Substitutions in a minibinder against a SpoU-type methyltransferase

The target was the tRNA/rRNA methyltransferase SpoU type domain-containing protein from Bacteroidota.

Target sequence: MPAQGLGERLSAEAFGQAERLPVRLVLDNIRSGQNVGACFRSADAFRIDGLDLCGITCHPPHRDILKSALGASGHVPWNAYAETLSAVQHLQSTGWKVAAVEQAPNSVALQEWRPVQGERWALVLGNEVRGVAPEVLEACDRVVEMPQYGVKQSINVSVCAGVYLWQAALHLRHS

Starting binder: RIRIEPVPDPDDPDNTLYTVLIELGPDGTYLYGKIFAEDDEPDPSLMSPYEREAYEAFLEAKAQ

Modelled complex:
Amino acid sequence: MPAQGLGERLSAEAFGQAERLPVRLVLDNIRSGQNVGACFRSADAFRIDGLDLCGITCHPPHRDILKSALGASGHVPWNAYAETLSAVQHLQSTGWKVAAVEQAPNSVALQEWRPVQGERWALVLGNEVRGVAPEVLEACDRVVEMPQYGVKQSINVSVCAGVYLWQAALHLRHS
Amino acid sequence: RIRIEPVPDPDDPDNTLYTVLIELGPDGTYLYGKIFAEDDEPDPSLMSPYEREAYEAFLEAKAQ
């Protein structure tokens, strides 16, 4: 299958640069400002709609965020919520589907999670120790699990964010 | 209801980062935020209403 010509790619990229990927990251009580800052970097790289920083999750101008996220202008807007459940409910009331990033018996494997054009998805990333809070998990529309096969069964939350964003972009970024 | 928090850029001491916070709910329970670097010149025609409001506040703060 031959690749599309460079001219067609440049036209699609120029058109797409005015638009944000219809994806948000919801940070459910993330403890590390370094992890928050890394999530900002991934959000900018994929040009997503924004971040929702919930509960104990720090927000700018927190020093650890600024050191890990921003050497350039901030291109990613964010909201902060005292409670993660409030963020999830607000997103659902405004037309977002919400997926929890978590391991669960009835989860959908990440490679099988294939958002459809026109959908808007928020991804909930959980606390580094406890994962996504049970009440938040119950409120989500889907649980999406990245299969892991190693001895250590926990990938850093900011690395997870990048992998999930790539999967979402494969299906939601149009040409 | 809009707060602006300028801080030195940890990676460039000659640069200032401006965090603009817009309170959307009571007592800080729901906020909108955007960070601008001192030398940012983004295109306002690409901004959402809250982003534009934040940008205008940033411009005022920078001019001070």
């Amino acid at each position: 299958m031959p690749a599309q010509g460079l001219g067609e790619r440049l036209s699609a990229e120029a058109f797409g640069q005015a638009e944000r990927l219809p994806v948000r990251l919801v940070l459910d009580n993330i403890r590390s400002g370094q992890n928050v800052g890394a999530c900002f970097r991934s959000a900018d790289a994929f040009r997503i709609d924004g971040l929702d920083l919930c509960g104990i999750t720090c927000h700018p101008p927190h020093r650890d965020i600024l050191k890990s996220a921003l050497g350039a202008s901030g291109h990613v807007p964010w909201n902060a919520y005292a409670e993660t459940l409030s963020a999830v409910q607000h997103l659902q009331s405004t037309g977002w589907k919400v997926a929890a990033v978590e391991q669960a018996p009835n989860s959908v494997a990440l490679q099988e999670w294939r958002p459809v054009q026109g959908e808007r998805w928020a991804l909930v990333l959980g606390n580094e120790v406890r994962g996504v809070a049970p009440e938040v998990l119950e409120a989500c529309d889907r649980v999406v699990e990245m299969p892991q096969y190693g001895v250590k069964q926990s990938i850093n939350v900011s690395v997870c964010a990048g992998v999930y964003l790539w999967q979402a972009a494969l299906h939601l970024r149009h040409s | 209801r809009i707060r602006i928090e300028p801080v030195p850029d940890p990676d460039d001491p000659d640069n200032t980062l401006y965090t603009v916070l817009i309170e959307l709910g009571p007592d800080g329970t729901y906020l909108y935020g955007k960070i601008f670097a001192e030398d940012d010149e983004p295109d306002p025609s690409l901004m959402s209403p809250y982003e534009r409001e934040a940008y205008e506040a940033f411009l005022e703060a920078k001019a001070q």

Every structure and outcome here came from computation, not from an assay.

The first mutant changed K to Y at position 34, in the binder's third strand. The lysine had hydrogen-bonded to the backbone of target G74 and lain against H75, V76 and P77. Relative to the starting design, which served as the reference, the result was a large predicted loss. The mutant could not be placed reliably on the target, perhaps because a rigid ring could not follow the lysine's path to the target backbone.

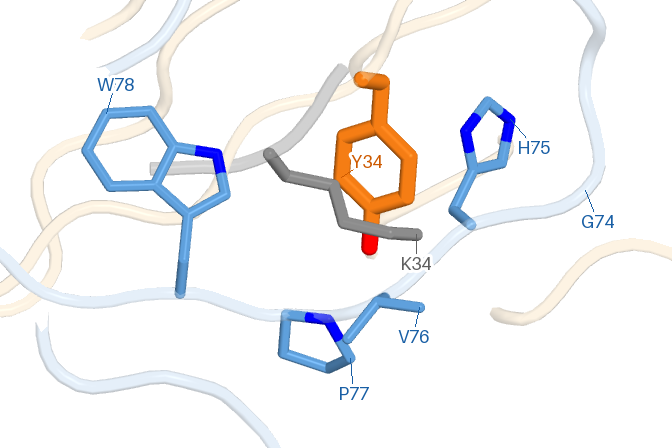
K to Y at position 34 beside target G74, H75, V76 and P77, with the old side chain gray, the new one orange and target residues blue. Each close-up shows one of several predicted models, with close polar atoms joined by dashes; the text goes by what most predictions agree on, which may be fewer bonds.

Next door, Y to V at position 32 replaced a ring that had rested on target P77. This was computed to be strongly unfavorable, and no dependable complex emerged. Aromatic rings stack well on proline, and valine was probably too short to cover it.

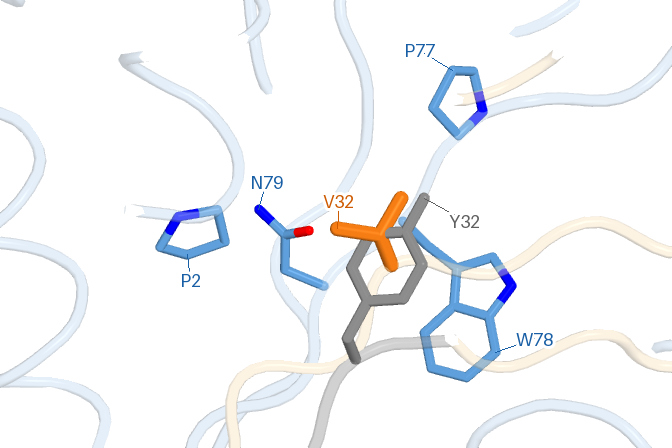
Y to V at position 32, with target P77, W78 and N79.

Further along the third strand, I to T at position 35 exchanged a hydrophobic side chain in contact with target P60 for a smaller, polar one. It gave a predicted gain and became the reference. The threonine only grazed target P60 and G74, so the contacts did not explain the improvement.

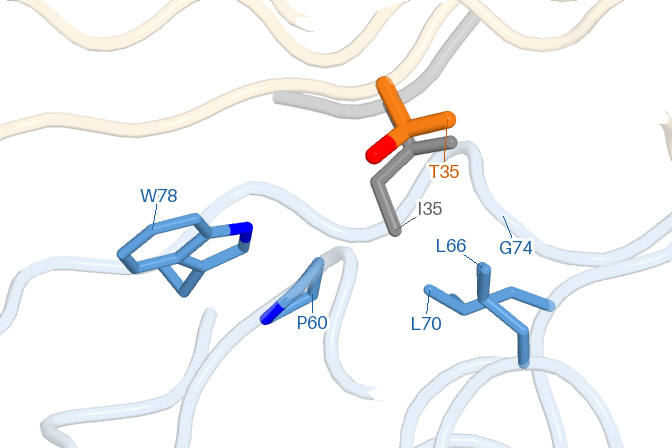
I to T at position 35, with target P60, L66 and G74.

In a binder loop, D to Y at position 40 altered a residue with no consistent target contact in this reference. The computed effect was neutral, and the aspartate was kept. The tyrosine found no lasting partner either, and binder K34 lost its contact with target P77 at no evident cost.

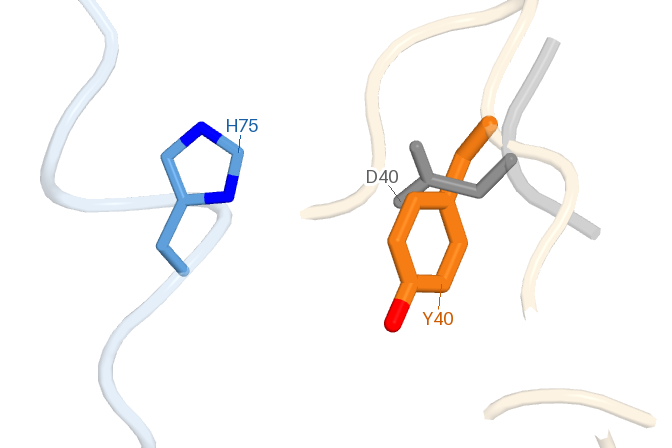
D to Y at position 40, with target H75.

The substitution of Y to V at position 30 removed a third-strand ring that had lain against target N79 and Y81. A large loss was predicted, with no credible bound arrangement. Valine generally suits a strand, so the likelier problem was the surface it left uncovered.

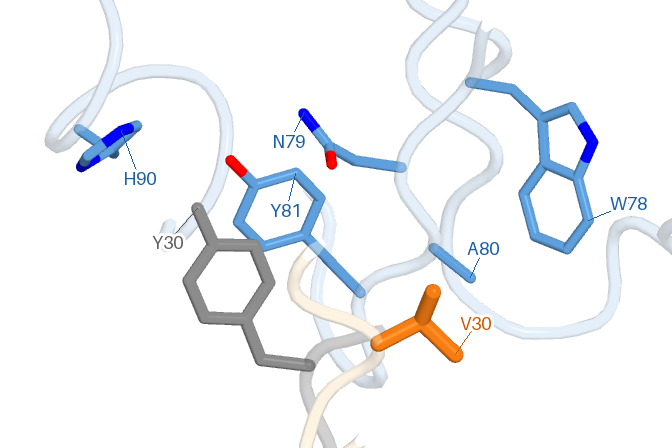
Y to V at position 30, laid onto the earlier design's pose, with target N79, Y81 and H90.

Binder L31, also in the third strand, touched target H59 and A80 and shared a backbone hydrogen bond with A80. Changing L to T at position 31 was computed to be very unfavorable. The binder's placement became uncertain. Threonine could in principle make the same backbone bond, which suggested that the leucine's nonpolar side chain mattered too.

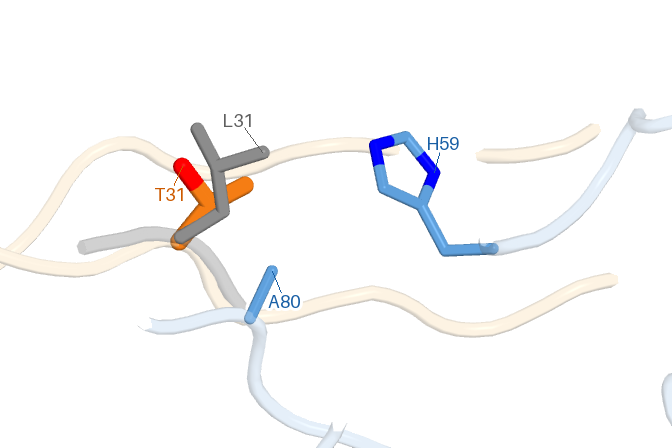
L to T at position 31, with target H59 and A80.

A double mutant combined Y to L at position 30 with L to K at position 31, replacing the residues that met target N79 and Y81, and H59 and A80, respectively. The pair brought a large predicted loss and yielded no trustworthy complex. The missing ring, the new charge or both could have been responsible.

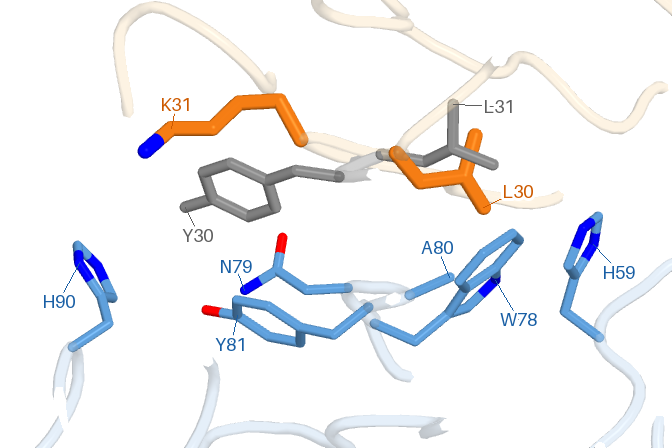
Y to L at position 30 and L to K at position 31, laid onto the earlier design's pose, with target H59, N79, A80 and Y81.

In the binder's second strand, L to I at position 21 reshaped a side chain that had contacted target H59 and W78. This was computed to be favorable, and I21 joined T35 in the reference. The isoleucine kept only the W78 contact, while binder L31 gained a hydrogen bond from its backbone to target N79. Isoleucine's preference for strands may have steadied the sheet while keeping a hydrophobic surface against the tryptophan.

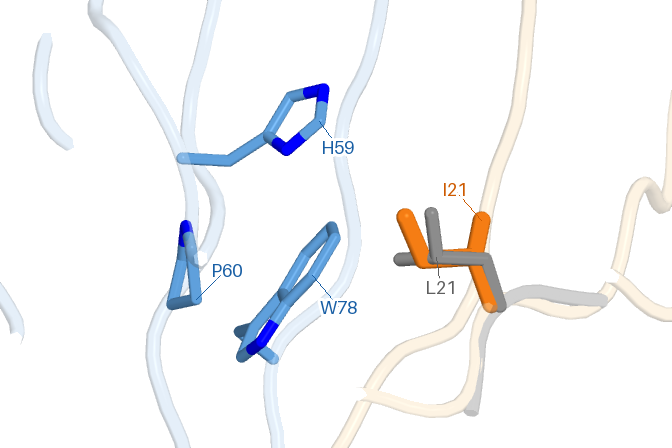
L to I at position 21, with target H59, P60 and W78.

At the same site, I to R at position 21 put a long, charged side chain where isoleucine had met target W78. The predicted loss was large. Arginine still reached W78, although binder L46 came away from target A18. Contact with the tryptophan was apparently not enough, and the cost may have come from holding a charge in a nonpolar setting.

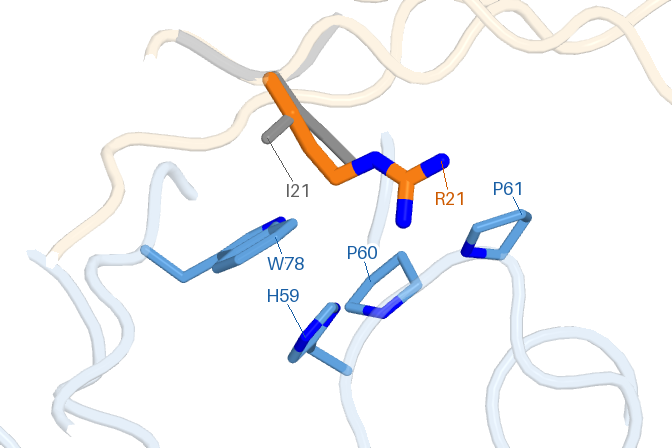
I to R at position 21, with the old binder laid onto the new pose beside target H59, P60, P61 and W78.

In the first strand, E to R at position 5 reversed the charge of a residue lying on target P61. The prediction hardly moved, and the reference stood. Arginine touched P61 as glutamate had, suggesting that this contact relied on the side chain's carbons more than its charge. Binder L46 again left target A18, so that separation alone was unlikely to explain the preceding result.

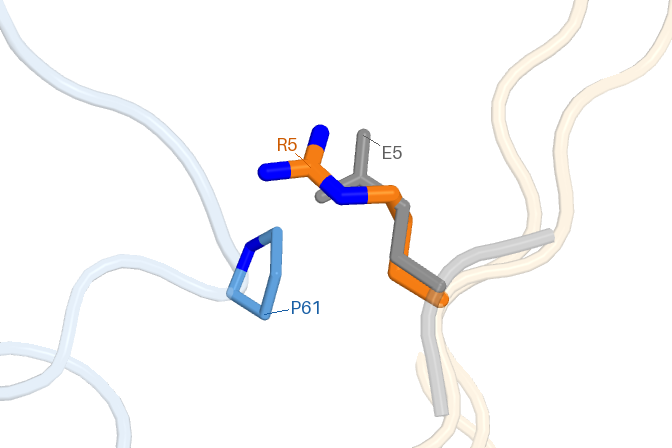
E to R at position 5, with target P61.

Binder T35 only brushed target P60 and H75 in the reference. Replacing it, T to F at position 35, was computed to be strongly unfavorable. Yet the ring contacted target F40, P60 and L66, binder V7 reached target L66, and binder K34 bonded to the backbone of target H75, while binder L46 lost target A18. These contacts gave no clear reason for the loss, though fitting so large a ring may have strained the interface.

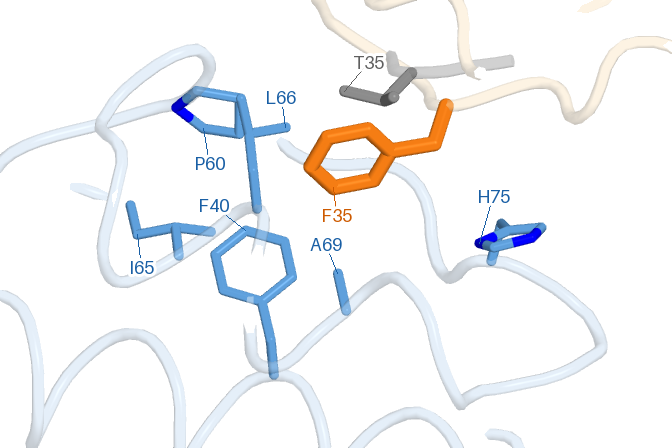
T to F at position 35, with target F40, P60, L66 and H75.

The substitution of D to I at position 11 made a loop residue hydrophobic where it had skimmed target K67 and L70. Neither a gain nor a loss was predicted, and it was not carried forward. Isoleucine stayed at the fringe of the same residues, probably too far out to bury much surface.

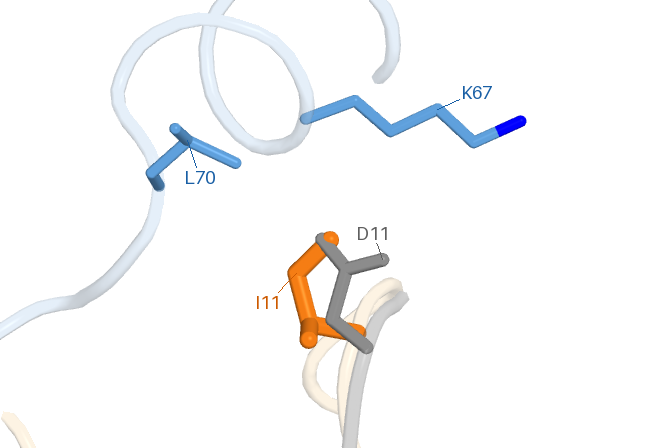
D to I at position 11, with target K67 and L70.

Another loop aspartate, with no regular partner on the target, was changed from D to F at position 43. The mutant was computed to be about level with the reference, which was retained. The ring formed no stable contact either, consistent with a position outside the main interface.

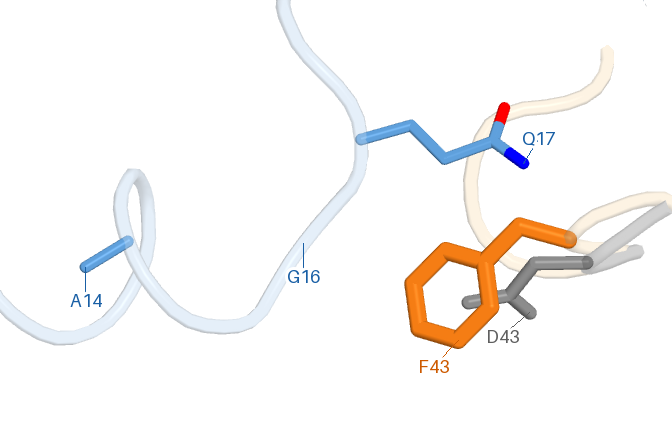
D to F at position 43, with target A14, G16 and Q17.

Y to K at position 30 was then paired with D to S at position 43. The tyrosine had covered target N79 and Y81, whereas the aspartate had no steady contact. Together they produced a predicted loss. Binder K30 touched and hydrogen-bonded to target Y81 but left N79, and binder S43 grazed target Q17. Binder T29 also stopped resting against target A82, and binder L31 lost its bond to target N79. The clustering of these changes pointed to position 30, although neither substitution was tested alone.

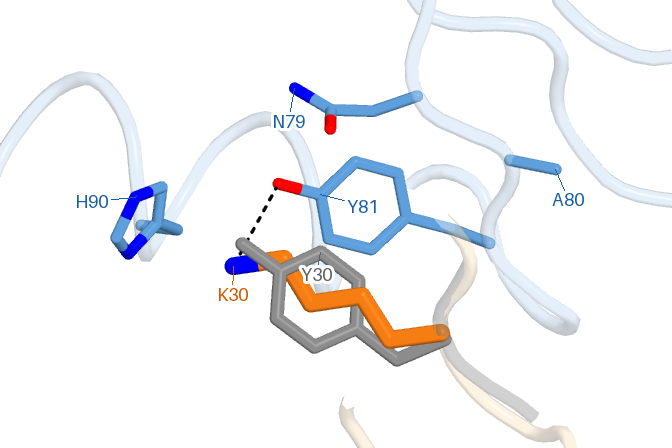
Y to K at position 30, with target N79, A80, Y81 and H90.

Another pair joined E to P at position 5, which had contacted target P61, with L to I at position 31, which had touched target H59 and A80 and bonded through its backbone to N79 and A80. The computed outcome was highly unfavorable, and the binding mode was left unresolved. Proline lacks a backbone amide hydrogen and may have disrupted the first strand, or isoleucine's branching may have fitted poorly at position 31. The two effects could not be separated.

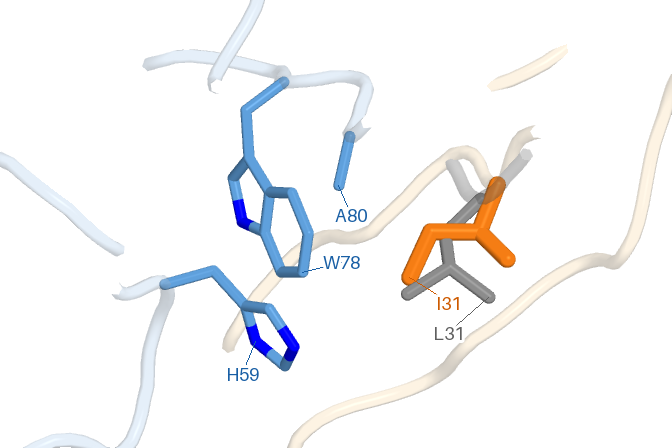
L to I at position 31, with target H59, W78 and A80.

Within the third strand, Y to F at position 32 was combined with T to I at position 35, restoring the starting residue there. The tyrosine had sat on target P77, and the threonine had lightly touched target P60 and H75. This mutant showed a predicted gain and became the reference. Binder F32 kept the P77 contact, so the hydroxyl appeared dispensable, and I35 nestled against target P60, L66 and H75. Binder V7 reached target L66, binder E51 reached target P77, and binder K34 traded its P77 contact for a hydrogen bond to the backbone of target H75. Binder L46 lost target A18. Fuller hydrophobic packing may have helped, but neither substitution could take the credit alone, especially as threonine had earlier been favored over isoleucine at position 35.

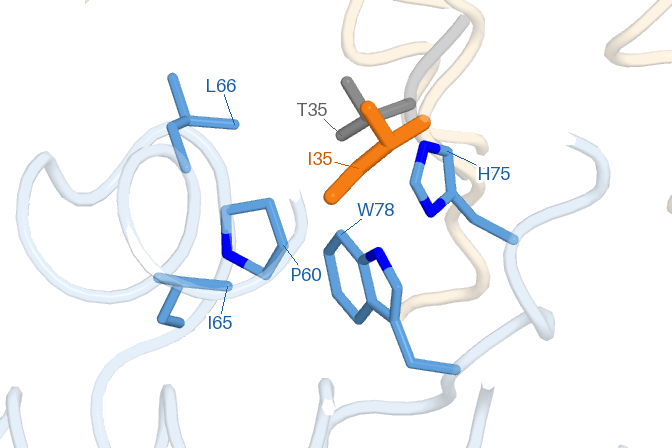
T to I at position 35, with target P60, L66 and H75.

G to L at position 33 added a side chain to a third-strand residue whose backbone hydrogen-bonded to that of target W78. It led to a large predicted loss, with no convincing placement of the binder. Glycine probably allowed the strands to approach closely, leaving no room for leucine beside the tryptophan.

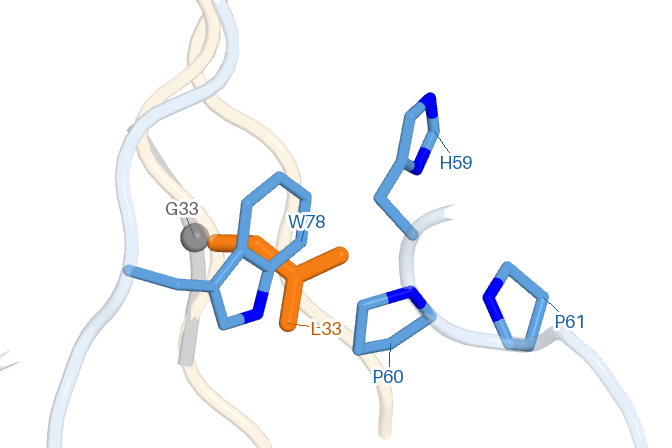
G to L at position 33, laid onto the earlier design's pose, with target H59, P60, P61 and W78.

D to M at position 11 came together with T to F at position 19. The loop aspartate had just reached target K67, while the second-strand threonine had lain against target P60 and P61. The combination was computed to be strongly unfavorable and gave no reliable complex. Since position 11 had tolerated isoleucine, crowding of the prolines by phenylalanine seemed the likelier cause, though it was not isolated.

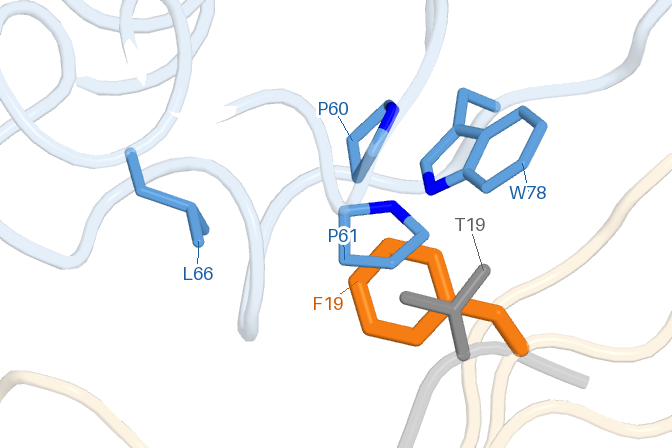
T to F at position 19, with target P60, P61, L66 and W78.

K to F at position 34 replaced a lysine that bonded to the backbone of target H75 and sat near the similarly charged target R20. The predicted loss was again large, and the binder had no well-defined position. As with tyrosine at this site, giving up a flexible hydrogen-bond donor was a plausible cause, here apparently outweighing any relief of repulsion.

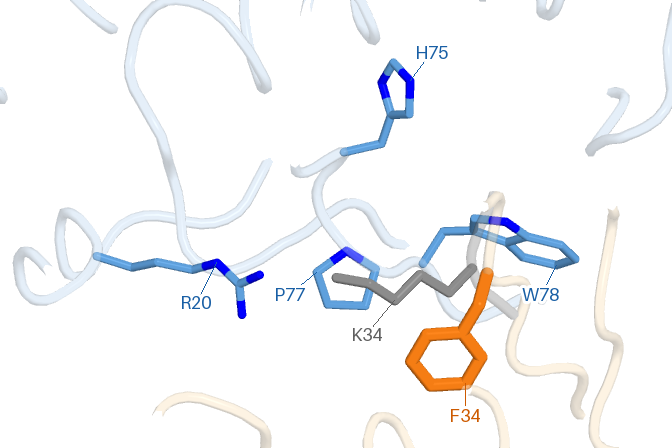
K to F at position 34, laid onto the earlier design's pose, with target R20, H75 and P77.

The best design overall was the reference carrying I21, F32 and I35. It differed from the start only by L to I at position 21 and Y to F at position 32, yet showed a large predicted gain over it and a confidently modelled interface.

Final binder: RIRIEPVPDPDDPDNTLYTVIIELGPDGTYLFGKIFAEDDEPDPSLMSPYEREAYEAFLEAKAQ

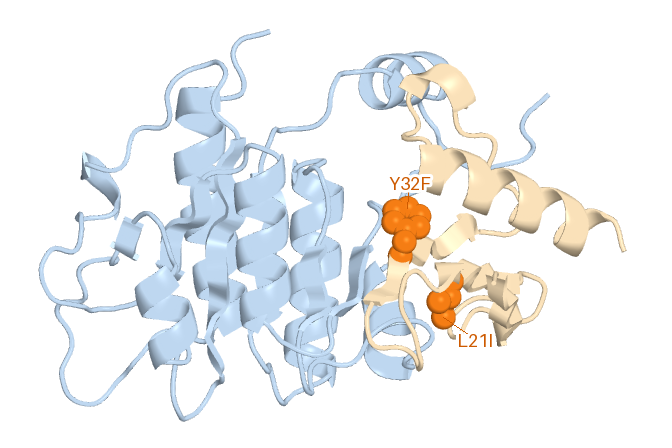
The whole final complex, with the target pale blue, the binder pale orange and the side chains that differ from the start as orange spheres.

The predictions favored a binder whose third strand paired with the target, with backbone hydrogen bonds from binder T29, L31 and G33 to target A82, A80 and W78, respectively. Along that strand they preferred tyrosine at position 30 against target N79 and Y81, leucine at 31 against target H59 and A80, an aromatic ring at 32 on target P77, glycine at 33, and lysine at 34 reaching the target backbone. Position 35 accepted threonine or isoleucine, with isoleucine meeting target P60, L66 and H75 in the best design. In the second strand, they favored isoleucine at 21 against target W78 and, less certainly, a small residue at 19 beside target P60 and P61.

The predictions argued against valine at binder position 30 or 32, threonine at 31, bulk at 33, aromatic rings at 34 or 35, and arginine at 21. Reversing the charge at position 5, or placing hydrophobic residues at loop positions 11, 40 and 43, made little computed difference.